A tryptophan, the only one in its chain, sits near the end of the target, a SKP1 component POZ domain-containing protein from Panagrolaimus. It belongs to a largely helical site, paired here with a three-helix minibinder of 92 residues. Every structure and outcome below is computed, and none comes from a binding experiment.

Target sequence: MAAEPEPTFILQSNDDKTFEVNKKVIAQSVVLSEMMELVTDTETKTIPLTISATLLKPIVEYCNLYQDAEAYEMKDPPPMSLTEKDSEFMKDISNDILEDLTNAANYLNIPRLIDACLLHLRDQMRLNKIKNNQKTINFTYEEQQKLYEKYVTWL

Starting binder: SEEEEERRMNLFVQIYLYILVAEALFEDIIEEMEENGESEGNIEFLSRLKELVMEVLRKMLRMVKDDDPDFAEEKYEEAKEEVDEVLDKYLN

This is the structural model for those sequences.
Amino acid sequence: MAAEPEPTFILQSNDDKTFEVNKKVIAQSVVLSEMMELVTDTETKTIPLTISATLLKPIVEYCNLYQDAEAYEMKDPPPMSLTEKDSEFMKDISNDILEDLTNAANYLNIPRLIDACLLHLRDQMRLNKIKNNQKTINFTYEEQQKLYEKYVTWL
Amino acid sequence: SEEEEERRMNLFVQIYLYILVAEALFEDIIEEMEENGESEGNIEFLSRLKELVMEVLRKMLRMVKDDDPDFAEEKYEEAKEEVDEVLDKYLN
């Protein structure tokens, strides 16, 4: 059954920009969902946030992209790569804001976006490390056993 | 407290990112060893070490959810230092 008016909410950035969102966007954020549970009046429309519009805009766009998707939890084991959909989204995200975007997604606790940001960060950090030529390292049998024992002890 | 929860969430993300990076680096090193014709013993050693390291780091990620953040962070930093040392021998 389609309800003709779907309730909407206004997210307000710390620089006073507003973004209209629906319940499907709210549901993707644990933080926003919890804030909405504290509100007894479904007519409350504006949620002020400590996040700039520069960061809130891509967050809202991402959540709209996934508004019809199944619920998401952070993966264990983590995904090996970005999906095509997430990769396309990340193309428009400058390196200048990527860390701040990740922090904002973490603050709002949006698990799908957190994973996508972390995979994108991983790929950037991985490429920087790989540029060095690798050495041939031969650990002796005794050294190998010491390393195994150390990590087994931490289990 | 609200401050403790924020710290816990930040620590969780930090460890999760490190797991992603470390796993990818191990896999890249192993793949290059295979391409270079390294001995099966050396490749097996590093493959097994990778598995143990990933298990350790995932355990520490779970500890963030259940334990004091100070304790979890201390254990993570100790493990990270050792893992970094191993990876750096292959990458530098």

The starting binder cannot be placed on the target with confidence. Each variant mutates the best design so far.

What happens on changing phenylalanine 45 to aspartate in helix 2 and leucine 91 to serine in the binder's tail?

The predicted effect is negative, and the starting design stays. Both mutations replace hydrophobic side chains with polar ones, but neither design has a reliable pose, so contacts cannot explain the result.

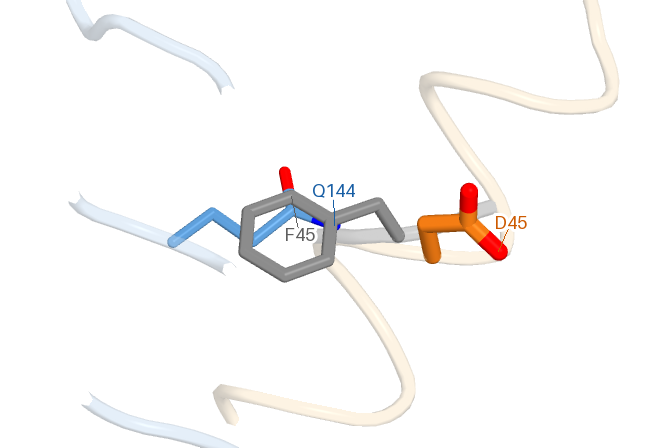
Phenylalanine 45 to aspartate near target Gln144, with the old binder overlaid on the new pose (old side chain gray, new orange, target blue). Here and below, any dashes link polar atoms that lie close in one sampled model; the discussion ignores those that don't recur across predictions.

How does the binder fare with methionine 9 to arginine in helix 1 and tyrosine 90 to phenylalanine in helix 3?

Predicted binding is greatly improved, and both mutations are kept. The binder now has a credible pose: its Arg9 rests on target Asn109, while its Phe90 lies against target Ile137 and Phe139 and forms a backbone-to-backbone hydrogen bond with Lys131. This variant alone cannot divide the credit.

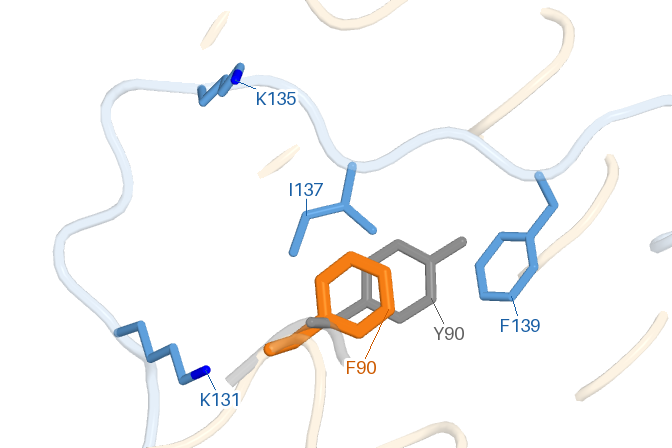
Tyrosine 90 to phenylalanine, with target Lys131, Lys135, Ile137 and Phe139.

What follows from aspartate 28 to tryptophan in helix 1?

This variant is expected to be a far weaker binder and is dropped. Binder Asp28 forms a salt bridge with target Arg126 and touches Ile130, whereas with tryptophan the whole pose becomes uncertain. Lost charge pairing is a likely cause, perhaps compounded by bulk.

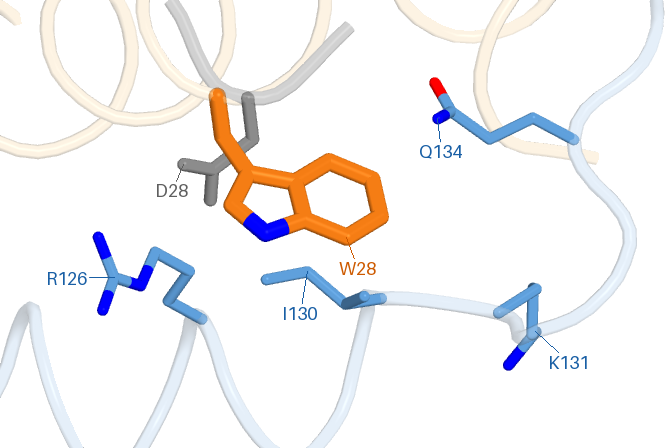
Aspartate 28 to tryptophan, with target Arg126 and Ile130.

What about asparagine 10 to threonine in helix 1, together with lysine 89 to alanine in helix 3?

Predicted binding is essentially unchanged, and neither is kept. Threonine preserves the hydrogen bond to target Asn106. Alanine only grazes target Ile137 and Phe139, where lysine packs, suggesting that this packing is dispensable or offset by shifts elsewhere.

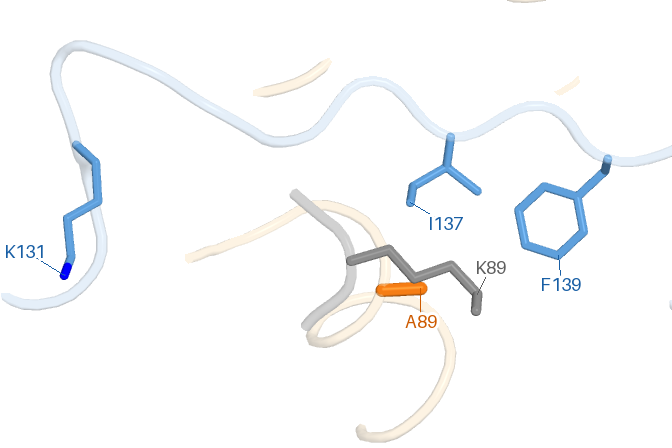
Lysine 89 to alanine, with target Lys131, Ile137 and Phe139.

How does glutamate 6 to leucine, early in helix 1, affect the design?

The variant is predicted to bind more tightly and becomes the best design so far. Glutamate hardly reaches target Tyr107, while leucine settles against it. A nonpolar side chain probably suits the aromatic ring better than a carboxylate does.

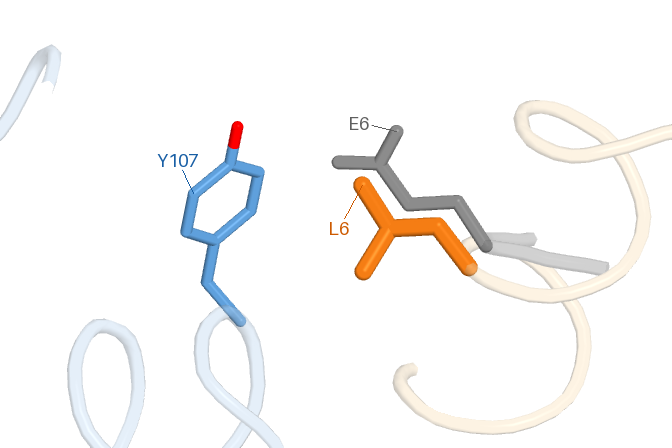
Glutamate 6 to leucine, beside target Tyr107.

What does arginine 48 to glutamate do in helix 2?

The predicted effect is about neutral, so arginine stays. Both side chains lie against target Tyr148, and glutamate adds a hydrogen bond to it. An extra hydrogen bond need not help, since its partners must give up bonds to water.

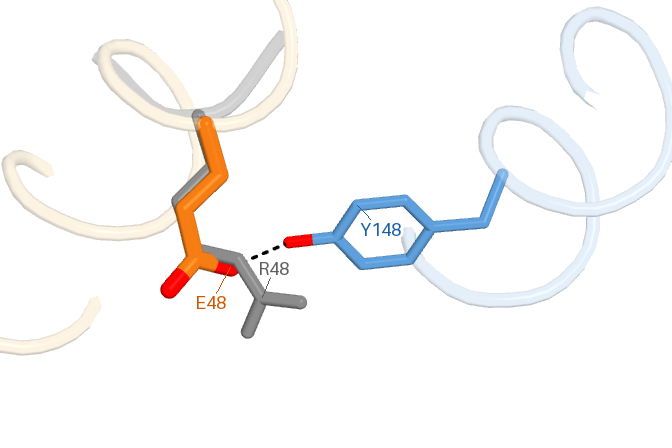
Arginine 48 to glutamate, beside target Tyr148.

What comes of pairing valine 13 to glutamine in helix 1 with leucine 52 to tryptophan in helix 2?

Predicted binding is sharply reduced, and the pair is discarded. Glutamine retains valine's contacts with target Asn106 and Leu118 and adds a hydrogen bond to Asn103. Tryptophan meets target Leu155 but gives up leucine's contacts with Tyr148 and Val152. That lost packing may matter, though either mutation could be responsible.

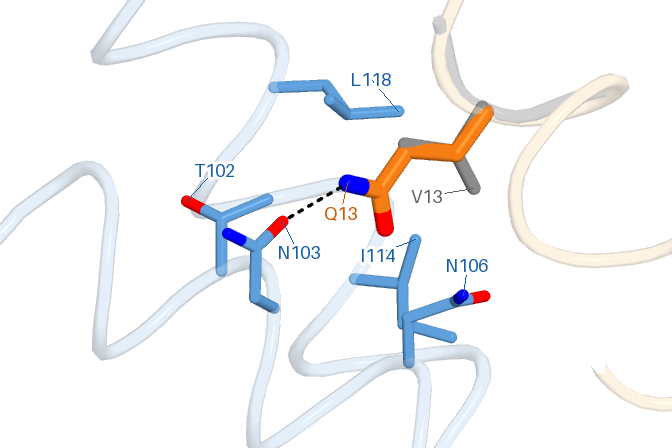
Valine 13 to glutamine, with target Asn103, Asn106 and Leu118.

And valine 13 to histidine, combined with asparagine 10 to threonine?

This variant is expected to bind about as well, and is not adopted. Threonine and histidine both hydrogen-bond to target Asn106, and histidine packs against Ile114 and Leu118. Binder position 13 thus appears to tolerate a larger, more polar residue, at least in this pairing.

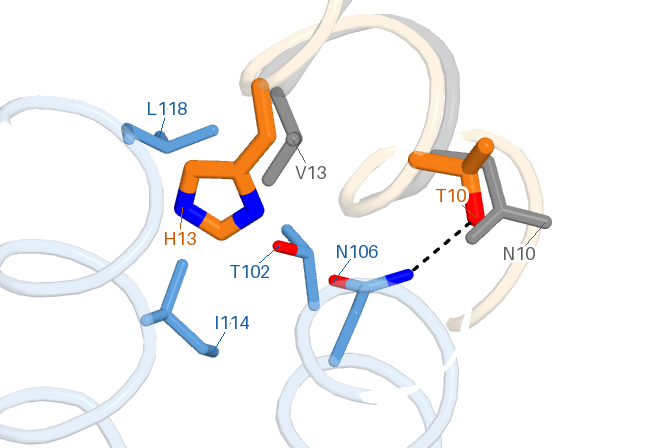
Valine 13 to histidine and asparagine 10 to threonine, with target Asn106, Ile114 and Leu118.

What is the effect of leucine 20 to methionine in helix 1?

The design is predicted to bind more weakly, so leucine remains. Both residues touch target Pro78, Leu118, Leu119 and Arg122, so these contacts do not explain the loss. Methionine's flexibility may carry a cost, as may contacts lost elsewhere.

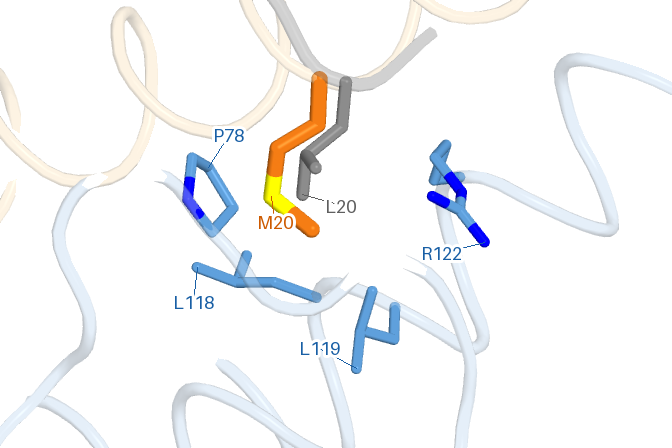
Leucine 20 to methionine, among target Pro78, Leu118, Leu119 and Arg122.

How does leucine 91 to alanine, in the tail, turn out?

Its predicted effect is negative, and it is set aside. Leucine leans on target Ile130, while alanine finds no lasting partner. Neighboring binder Asn92 also loses its backbone hydrogen bond to target Lys129, suggesting that leucine helps hold the tail in place.

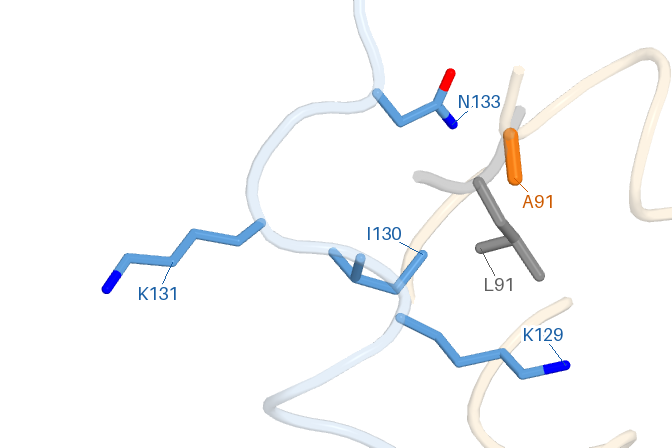
Leucine 91 to alanine, with target Lys129, Ile130 and Lys131.

What about leucine 91 to arginine?

Predicted binding is reduced, and leucine is retained. Arginine loses the contact with target Ile130 and lies against Lys129, bringing positive charges together. Repulsion may contribute, but the loss shared with alanine is hydrophobic packing.

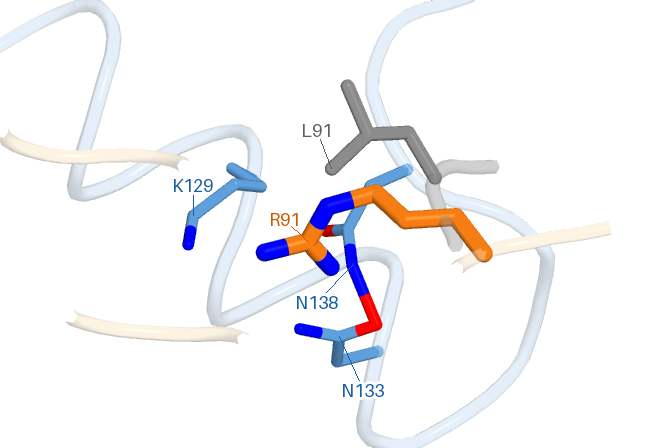
Leucine 91 to arginine near target Lys129, Asn133 and Asn138, with the old binder overlaid on the new pose.

What results from aspartate 28 to isoleucine?

This variant is predicted to bind far more weakly and is rejected. Isoleucine only brushes target Arg126, with neither aspartate's salt bridge nor its contact with Ile130. Two different uncharged replacements now fare badly, which points to the importance of the charge pair.

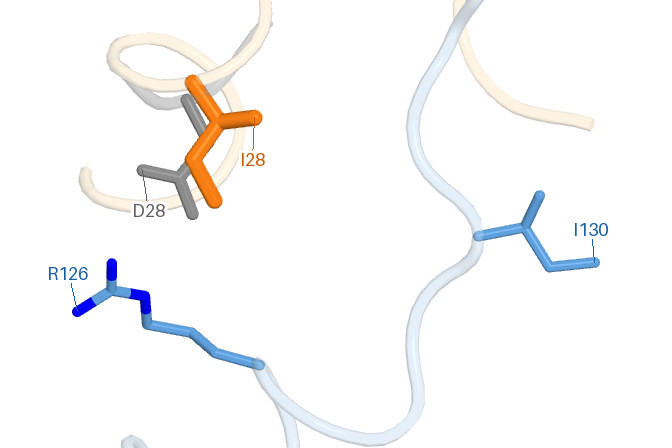
Aspartate 28 to isoleucine, with target Arg126 and Ile130.

How do tyrosine 16 to arginine in helix 1 and glutamate 38 to aspartate in the following loop fare together?

The predicted effect is positive, and both are carried forward. Arginine preserves tyrosine's packing against target Met74, Pro78 and Leu118 and its hydrogen bond to the Lys75 backbone, while adding a salt bridge with Asp115. Binder residue 38 scarcely meets the target in either form, so the bridge is the likelier explanation, although no variant isolates it.

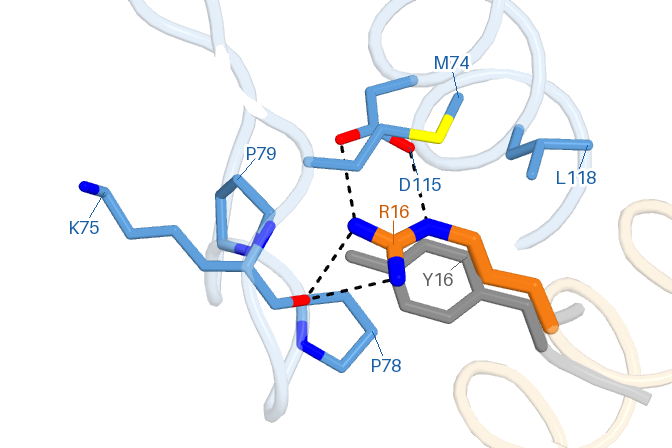
Tyrosine 16 to arginine, with target Met74, Lys75, Pro78, Asp115 and Leu118.

What happens with phenylalanine 90 to tyrosine, which restores the starting residue?

Predicted binding is about the same, and phenylalanine stays. Either ring rests on target Ile137 and Phe139, so the hydroxyl seems unimportant here. This hints that binder Arg9 drives the earlier large gain, though the surrounding design has since changed.

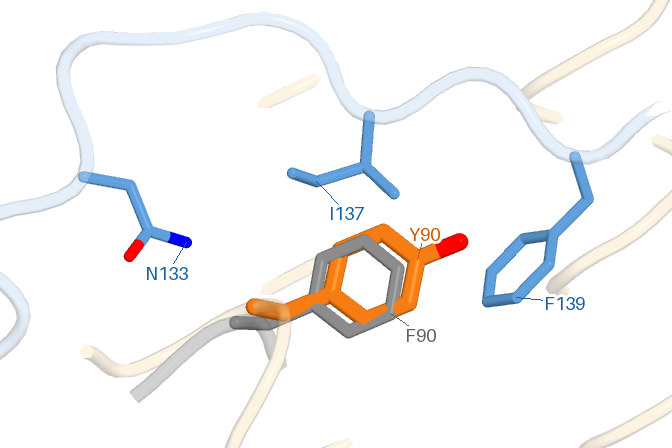
Phenylalanine 90 to tyrosine, with target Asn133, Ile137 and Phe139.

What does asparagine 10 to threonine do by itself?

It leaves predicted binding practically unchanged and is not kept. Both small polar side chains hydrogen-bond to target Asn106, which probably makes them interchangeable.

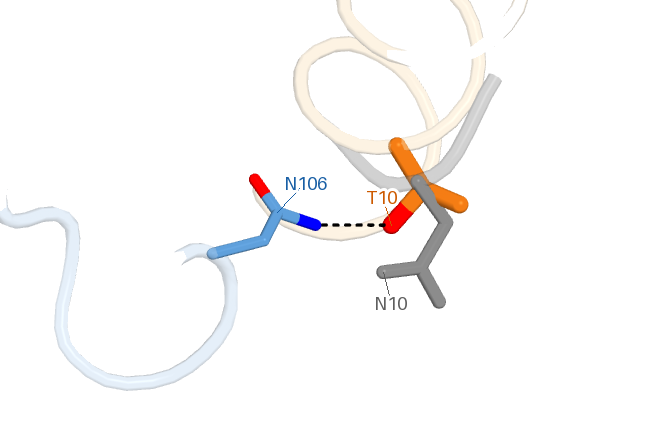
Asparagine 10 to threonine, beside target Asn106.

How does the design respond to valine 83 to threonine in helix 3?

It is expected to be a stronger binder, and the mutation is kept. Valine packs against target Tyr151 and hydrogen-bonds to it through the backbone. Threonine, similar in shape, keeps that bond and trades the packing for a side-chain hydrogen bond. This polar match may explain the gain, along with new contacts between binder Glu78 and target Trp154.

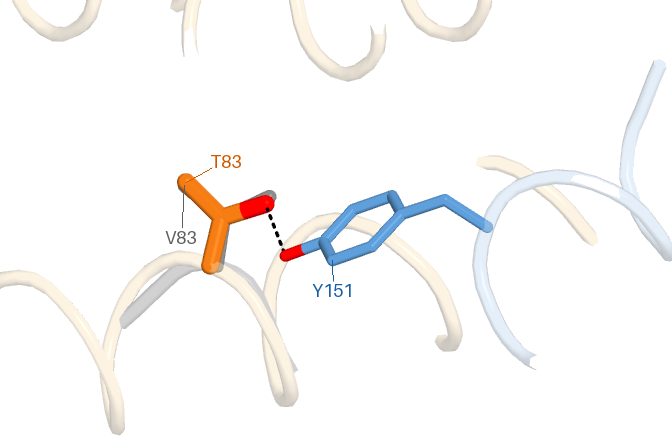
Valine 83 to threonine, beside target Tyr151.

That variant is the best design overall: SEEEELRRRNLFVQIRLYILVAEALFEDIIEEMEENGDSEGNIEFLSRLKELVMEVLRKMLRMVKDDDPDFAEEKYEEAKEETDEVLDKFLN

It differs from the start at Leu6, Arg9, Arg16, Asp38, Thr83 and Phe90, has a confidently modelled interface, and is predicted to bind far more tightly.

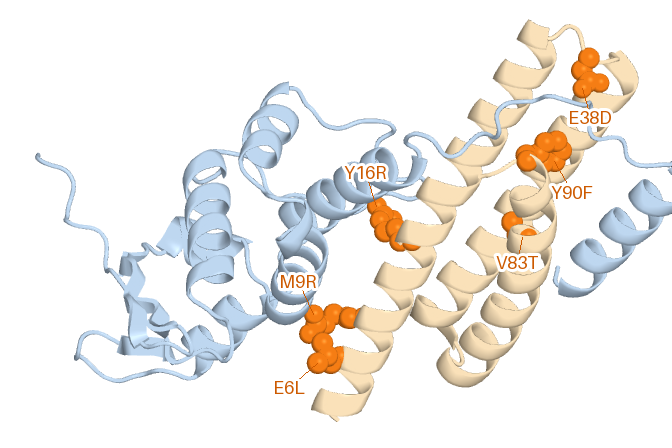
The final complex, with the target pale blue, the binder pale orange and side chains that differ from the start as orange spheres.

Along binder helix 1, the predictions favor nonpolar packing flanked by matched charges. Leucine suits position 6, against target Tyr107, and position 20, against target Pro78, Leu118 and Leu119. Aspartate at 28 pairs with target Arg126. Arginines at 9 and 16, each introduced alongside another mutation, meet target Asn109 and Asp115 respectively, while position 10 accepts asparagine or threonine opposite target Asn106.

Elsewhere, the favored design surrounds the target's aromatic end. Binder Leu52 lies against target Tyr148 and Val152, binder Thr83 offers a hydroxyl to target Tyr151, and helices 2 and 3 both contact target Trp154. Either phenylalanine or tyrosine serves at binder position 90, with leucine preferred at 91. The predictions argue most strongly against hydrophobic replacements for the acid at 28 and against combining glutamine at 13 with tryptophan at 52. They also disfavor methionine at 20 and a very small or positively charged side chain at 91.